The target was a response regulatory domain-containing protein from Paracoccaceae.

Target sequence: MEKGQRLRMTETELAGLRALVADDNPINLQIIDSFLRRLGLTTTLVENGRQAVDQWAPGRFDILCLDIAMPELSGLEALRQIQRRAQTAGARVTPALAITANALPAQVSEYLAVGFDGCIAKPVRRVQIGEEIQRVLGRDAATAAE

Starting binder sequence: SSPELRDFIRQLLDAQDDPARFIRILEEQMVPVFKKNPEEFLEHQAQIREIASEVSPEAFAKFQRLEREVNALNAAQ

Backbone model:
Amino acid sequence: MEKGQRLRMTETELAGLRALVADDNPINLQIIDSFLRRLGLTTTLVENGRQAVDQWAPGRFDILCLDIAMPELSGLEALRQIQRRAQTAGARVTPALAITANALPAQVSEYLAVGFDGCIAKPVRRVQIGEEIQRVLGRDAATAAE
Amino acid sequence: SSPELRDFIRQLLDAQDDPARFIRILEEQMVPVFKKNPEEFLEHQAQIREIASEVSPEAFAKFQRLEREVNALNAAQ
């Protein structure tokens, strides 16, 4: 079937990548985890921005998927702290996707200005999150392979 | 979030590769889970719809029929 064929192609391209996923809603975490694992990624799941910062380490993750509106630290604040730790450690900044209920163009521009590489509107769809991850990483992954 | 909704969604996610099982979970649990916590269910209804659409045409059609029932029940409140 067409959908099954498309999904299998996406799974091949993303297999083995490691994602850190932060969302304070356990249902959202369950759903995003399922989608990413079906696309072939491995996942580390956290429930707030503080935990996202604490779990991050140089070279541990290929992509960050951060809900914006989280208690303790927002996704914006968490990304800023992760970027500072990467800078202090002399490490590459891990590419990051914002996950948000509010994806108006001005808000998306703000997320990108802060340092997110992309934005996904809720409700999260498996094809959409897979395509955005591939877009954000595909050029860097293709360059590294060469 | 309610334990009933979390468990329902966990079961659906676990059944994504088994459309017959997915459909049975919808048939048995979707309306009762909605009735337990209507507002929270409706918050995630669109995401459940997207999951069902990726399982099979039959699972999606079943979800849509039950979605119409849920929406009618909600409007009657």
């Amino acid at each position: 079937m067409e959908k099954g064929q498309r999904l299998r192609m996406t799974e091949t391209e993303l297999a083995g990548l490691r994602a850190l996923v932060a969302d304070d809603n356990p249902i959202n975490l369950q759903i995003i985890d399922s989608f990413l694992r079906r696309l072939g990624l491995t996942t580390t799941l956290v429930e707030n921005g503080r935990q996202a910062v604490d779990q991050w380490a140089p070279g541990r993750f290929d992509i960050l998927c951060l809900d914006i509106a989280m208690p303790e630290l927002s996704g914006l604040e968490a990304l800023r702290q992760i970027q500072r730790r990467a800078q202090t450690a002399g490490a590459r900044v891990t590419p990051a996707l914002a996950i948000t209920a509010n994806a108006l163009p001005a808000q998306v521009s703000e997320y990108l200005a802060v340092g997110f590489d992309g934005c996904i509107a809720k409700p999260v769809r498996r094809v959409q999150i897979g395509e955005e991850i591939q877009r954000v990483l595909g050029r860097d992954a293709a360059t590294a392979a060469e | 979030s309610s334990p009933e909704l979390r468990d329902f969604i966990r079961q659906l996610l676990d059944a994504q590769d088994d459309p017959a099982r997915f459909i049975r979970i919808l048939e048995e649990q979707m309306v009762p889970v909605f009735k337990k916590n209507p507002e929270e269910f409706l918050e995630h209804q669109a995401q459940i719809r997207e999951i069902a659409s990726e399982v099979s045409p039959e699972a999606f059609a079943k979800f849509q029929r039950l979605e119409r029932e849920v929406n009618a029940l909600n409007a009657a409140q």

All structures and changes in binding described here were predicted by computation, and none was checked by experiment.

The first candidate changed the binder's histidine 44 to asparagine and glutamine 47 to asparagine, and predicted binding was stronger. In helix 3, Asn44 stayed against the target's Ile27 but lacked the histidine's hydrogen bond to Asn25. Asn47 remained beside Ile31, giving up Pro123 and the Val124 backbone for a hydrogen bond to Asn28. The binder's Glu54 also gained a bond to the target's Val127 backbone, while its Ile51 lost touch with Phe35. Short amides may suit this partly polar patch, though neither mutation could be credited alone. The pair entered the baseline.

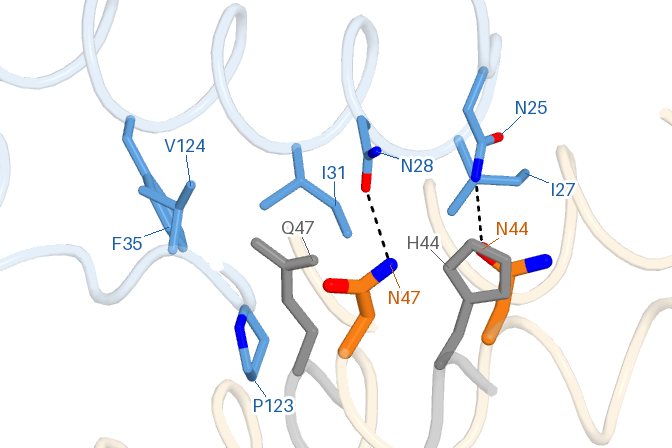
Histidine 44 to asparagine and glutamine 47 to asparagine near the target's Asn25, Ile27, Asn28 and Ile31, with old side chains gray, new ones orange and target residues blue. Each close-up shows one of several predicted models, with close polar atoms joined by dashes; the text goes by what most predictions agree on, which may be fewer bonds.

Changing glutamate 50 to alanine, also in helix 3, was favored by the calculation. The glutamate had rested against the target's Pro123 and Arg125 without forming a salt bridge, and alanine retained the Pro123 contact. A methyl group may fit here without the cost of partly burying an unpaired charge. Ala50 was carried forward.

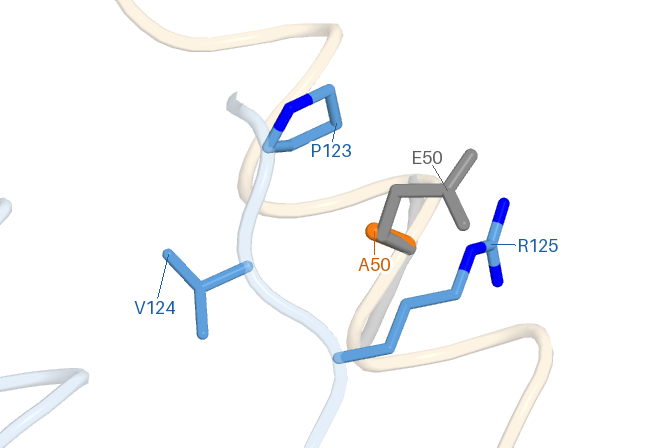
Glutamate 50 to alanine beside the target's Pro123, Val124 and Arg125.

With glutamate 39 to alanine, predicted binding was essentially unchanged. Neither side chain at this helix 3 position engaged the target consistently. Hydrogen bonds from the binder's Leu13 backbone and Gln16, to the target's Arg38 and Ser34 respectively, disappeared at no evident cost. The baseline stood.

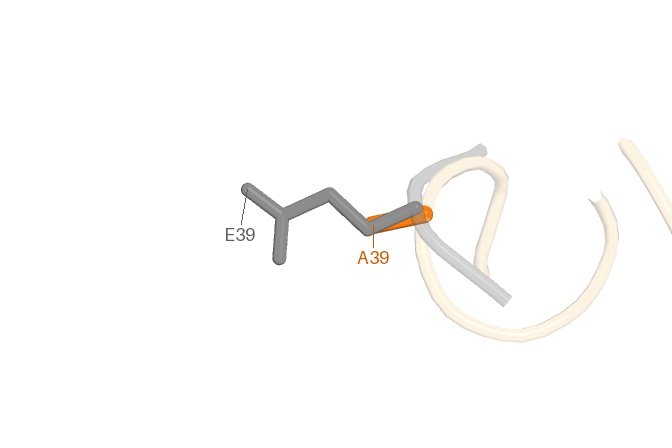
Glutamate 39 to alanine, with no target residue near enough to be drawn.

The next candidate combined aspartate 17 to asparagine with glutamate 54 to leucine, and predicted affinity was far lower. Asp17, in a binder loop, had formed salt bridges with the target's Arg38 and Arg126, whereas asparagine only grazed Arg38. Glu54 in helix 3 had lain along Arg125 and Arg126 and hydrogen-bonded to the backbone of Arg126 and Val127, while leucine found no lasting partner. Removing negative charge from an arginine-rich surface was a plausible cause, with each mutation's share unknown. Both were dropped.

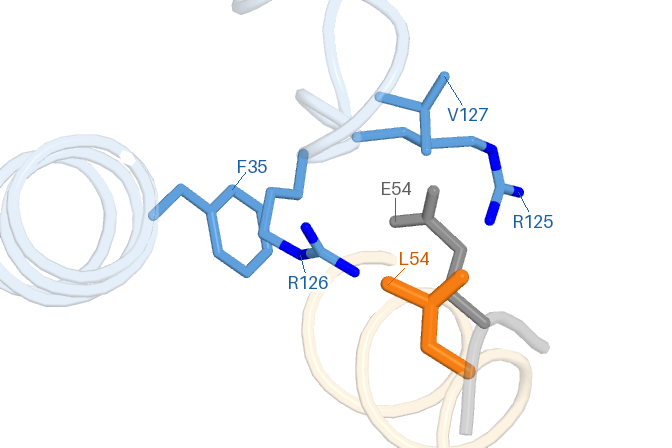
Glutamate 54 to leucine near the target's Phe35, Arg125, Arg126 and Val127.

Arginine 6 to glutamine, together with isoleucine 51 to leucine, left predicted affinity about level. Residue 6 in helix 1 kept its backbone hydrogen bond to the target's Gln30, and residue 51 in helix 3 exchanged the target's Ile31 for Phe35. The binder's Glu54 lost its bond to the Val127 backbone. Gains and losses may have balanced, and the pair was not adopted.

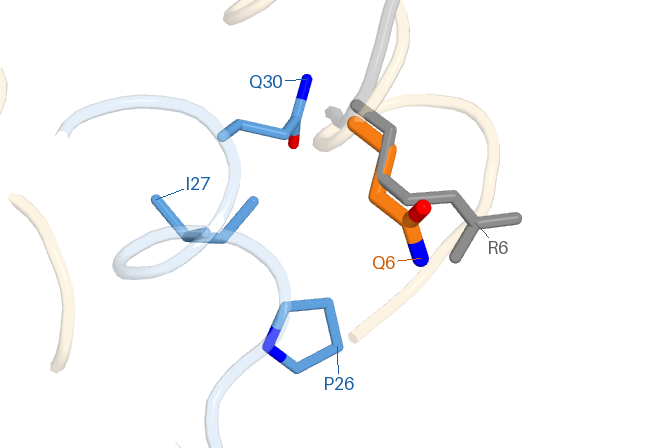
Arginine 6 to glutamine beside the target's Pro26, Ile27 and Gln30.

Replacing glutamine 16 with tyrosine was neutral in the calculation. This loop residue lost its hydrogen bond to the target's Ser34, stayed against Phe35 and Arg38, and reached Arg126. The ring's added surface may simply have offset the missing polar contact. The baseline kept Gln16.

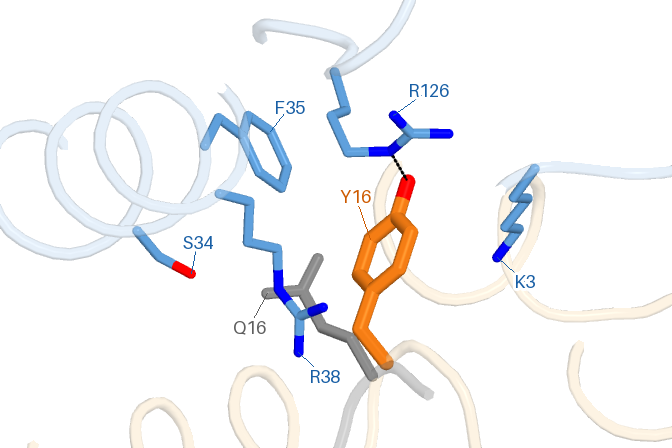
Glutamine 16 to tyrosine near the target's Ser34, Phe35, Arg38 and Arg126.

On its own, arginine 6 to glutamine made no appreciable difference to predicted binding. The arginine's side contact with the target's Gln30 went, but the hydrogen bond remained. That bond came from the binder's backbone, which probably explained the tolerance. Arg6 stayed.

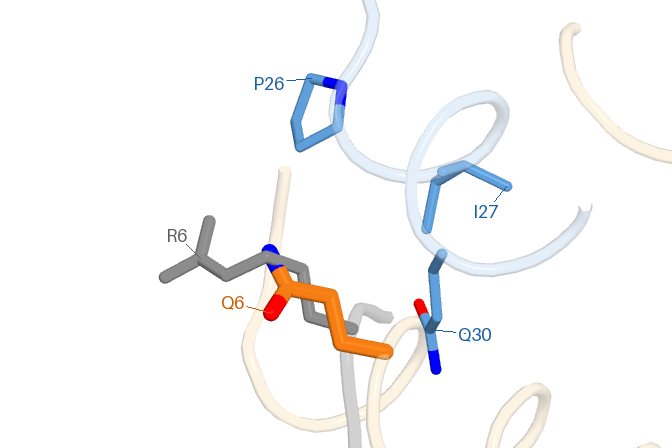
Arginine 6 to glutamine, with the target's Pro26, Ile27 and Gln30.

Leucine 13 to lysine was strongly disfavored by the calculation. From helix 1, the leucine had nestled against the target's Gln30, Ile31 and Ser34. The lysine candidate could not be placed reliably on the target, so its contacts were unknown. A charge was probably costly in a site suited to a hydrophobic side chain, and Leu13 was retained.

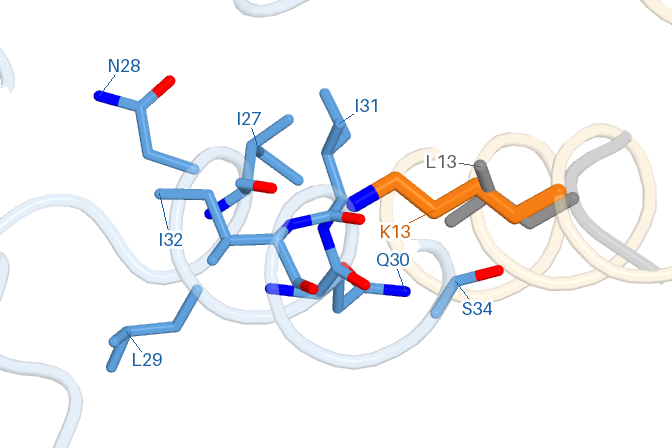
Leucine 13 to lysine, laid onto the baseline's pose, near the target's Gln30, Ile31 and Ser34.

Predicted binding was weaker when arginine 6 to glutamine was paired with asparagine 44 to phenylalanine. Gln6 kept the backbone bond to the target's Gln30 and touched Pro26 and Ile27. Phe44 added contact with Asn25 to that with Ile27, but the binder's neighboring Asn47 lost its hydrogen bond to Asn28. Since Gln6 alone had been neutral, the ring was the likelier cause. Neither mutation was kept.

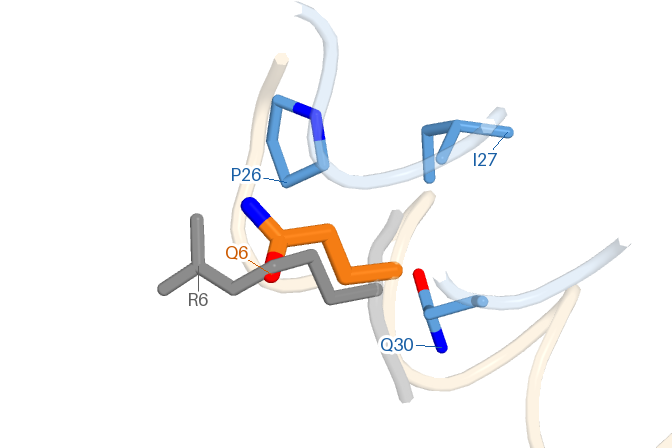
Arginine 6 to glutamine and the nearby target residues Pro26, Ile27 and Gln30.

A candidate carrying serine 1 to leucine and glutamate 54 to glutamine was computed to be highly unfavorable. At the binder's N terminus, leucine touched the target's Pro26 as well as Ile27. Gln54 kept Arg125 and the bond to the Arg126 backbone, but lost its other contact with Arg126 and the Val127 bond. This again hinted that position 54 needed its charge, although an effect of Leu1 could not be excluded. The baseline did not change.

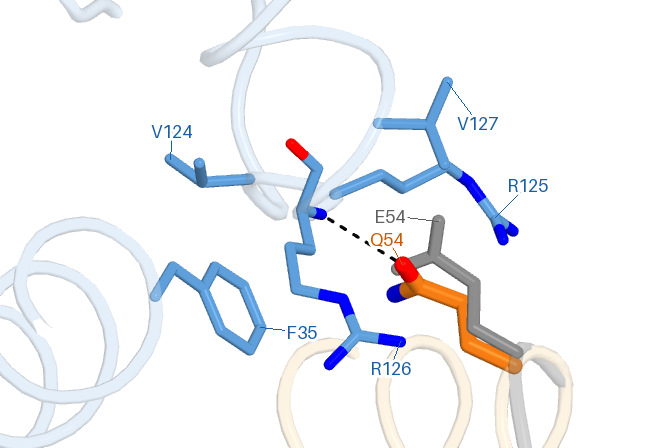
Glutamate 54 to glutamine near the target's Arg125, Arg126 and Val127.

Isoleucine 51 to leucine, this time alone, improved predicted binding. The side chain again moved from the target's Ile31 to Phe35, while the binder's Ile9 picked up Ile31 and its Asn44 bonded to Asn25. Leucine branches farther from the backbone, which may have helped it reach the aromatic ring. The binder's Glu54 also kept its Val127 bond, a possible reason for the difference from the earlier pairing with Gln6. Leu51 joined the baseline.

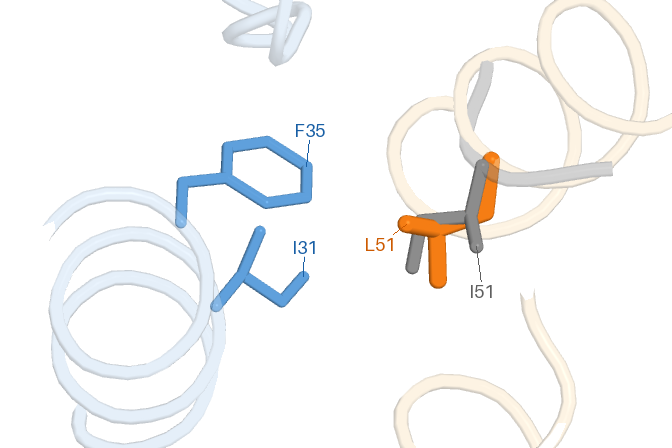
Isoleucine 51 to leucine with the target's Ile31 and Phe35.

Predicted affinity fell sharply with leucine 5 to serine. The helix 1 leucine had leaned on the target's Ile27, which serine scarcely reached, and the binder's Ser1 lost its contacts with Pro26 and Ile27. A small polar residue probably left this hydrophobic spot poorly covered. The mutation was discarded.

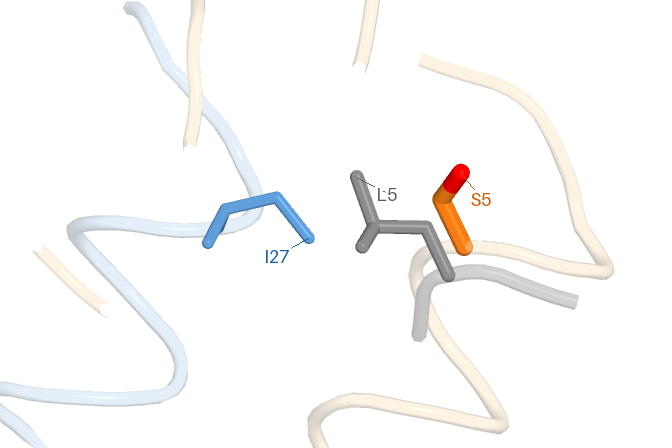
Leucine 5 to serine beside the target's Ile27.

As a single mutation, asparagine 44 to phenylalanine gave much weaker predicted binding. The ring touched the target's Asn25 and Ile27 but could not replace the hydrogen bond to Asn25. The binder's Asn47 again lost Asn28, and its Ser53 lost a bond to Arg125. New bonds elsewhere, including one from the binder's Glu43 to Asn25, did not compensate. Bulk here seemed to disturb the surrounding polar contacts, and Asn44 remained.

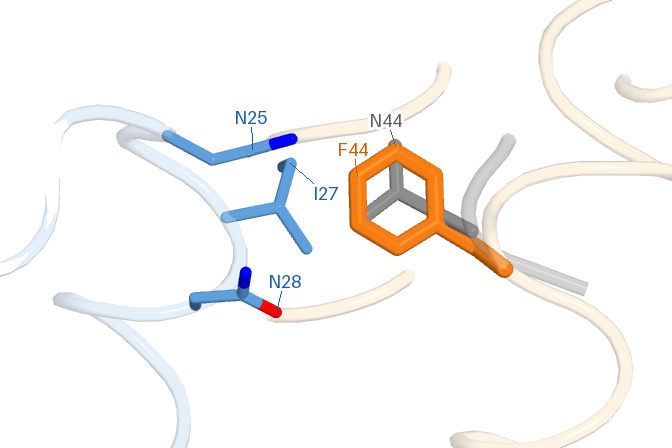
Asparagine 44 to phenylalanine near the target's Asn25, Ile27 and Asn28.

The calculation heavily disfavored leucine 51 to serine. Contact with the target's Phe35 vanished with nothing in its place, and the binder's Glu54 lost its Val127 backbone bond. Serine was presumably too short and polar to do the leucine's job, so Leu51 stayed.

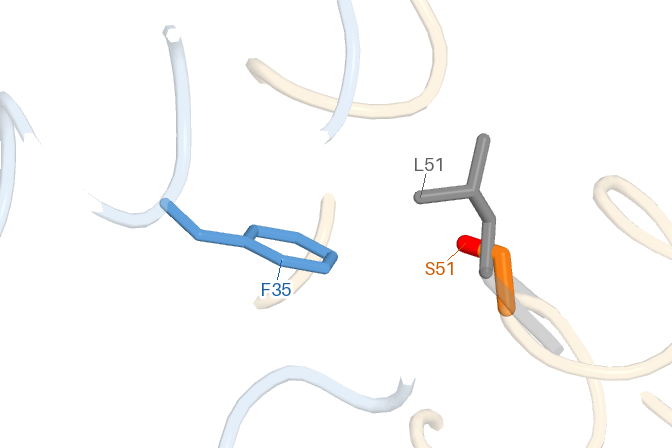
Leucine 51 to serine beside the target's Phe35.

Leucine 13 to tryptophan, combined with alanine 50 to tryptophan, greatly reduced predicted binding. Leu13 had fitted against the target's Gln30, Ile31 and Ser34, and Ala50 against Pro123 and Arg125. No trustworthy arrangement of the complex emerged for this candidate. Either large ring, or both, may have crowded the interface, and neither was carried forward.

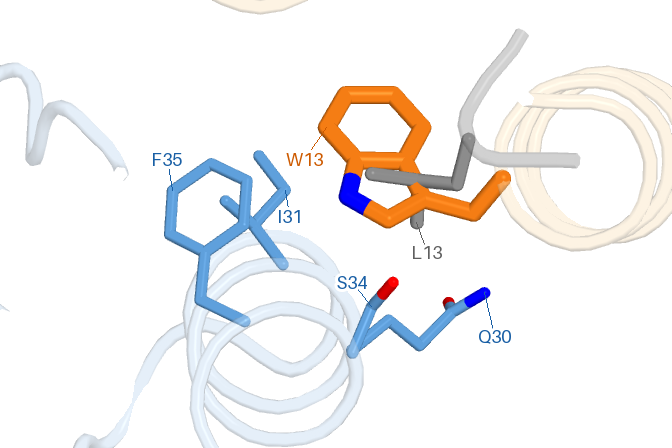
Leucine 13 to tryptophan near the target's Gln30, Ile31, Ser34 and Phe35.

For glutamate 54 to aspartate, predicted affinity was about the same. The shorter acid gave up the backbone bonds to the target's Arg126 and Val127 but formed a salt bridge with Arg125. Set beside the uncharged replacements, this suggested that charge mattered more than the exact partners. The baseline kept Glu54.

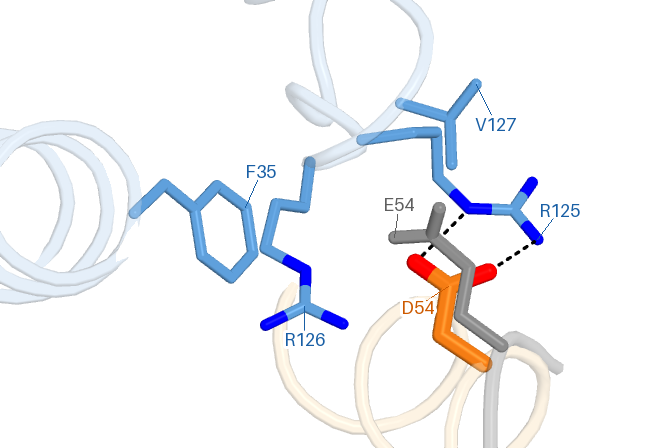
Glutamate 54 to aspartate near the target's Arg125, Arg126 and Val127.

Alanine 50 to phenylalanine was computed to be very unfavorable. The ring touched the target's Pro123 and Arg125 just as alanine had, but the binder's Ser1, Ile9 and Asn44 lost their respective contacts with Pro26, Ile31 and Asn25. Its bulk may have nudged the binder out of place, consistent with the earlier preference for alanine over glutamate. Ala50 was retained.

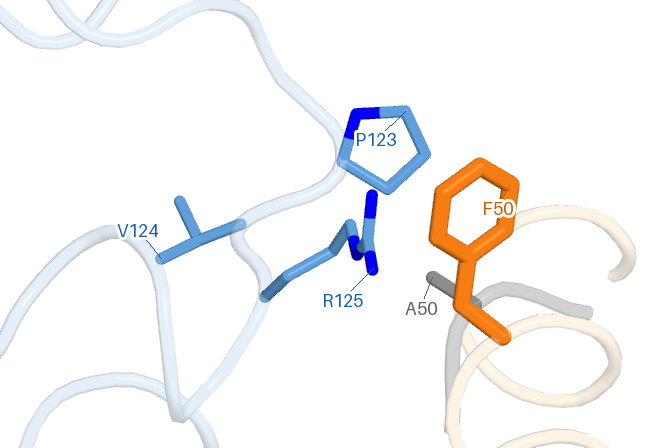
Alanine 50 to phenylalanine beside the target's Pro123, Val124 and Arg125.

The best design overall carried histidine 44 to asparagine, glutamine 47 to asparagine, glutamate 50 to alanine and isoleucine 51 to leucine. Its predicted binding was much stronger than the starting binder's, and its interface was modelled with confidence.

Final binder sequence: SSPELRDFIRQLLDAQDDPARFIRILEEQMVPVFKKNPEEFLENQANIRALASEVSPEAFAKFQRLEREVNALNAAQ

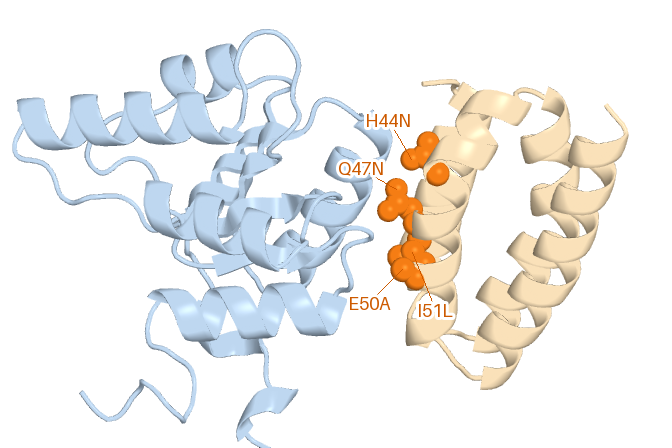
The final complex, with the target pale blue, the binder pale orange and the side chains that differ from the start as orange spheres.

Overall, the predictions favored aliphatic binder residues along the target's helix: Leu5 and Ile9 at Ile27, Ile9 and Leu13 at Ile31, and Leu51 at Phe35. They also favored short amides at binder positions 44 and 47, facing Asn25 and Asn28, and a small residue at 50, beside Pro123. Acids appeared to suit positions 17 and 54, opposite the target's Arg38 and Arg125 to Val127, though they were only removed alongside other mutations. Binder positions 6, 16 and 39 tolerated the replacements tried. The changes to avoid, by these calculations, were serine at 5 or 51, lysine at 13, bulky rings at 44 or 50, and probably loss of the negative charge at 54.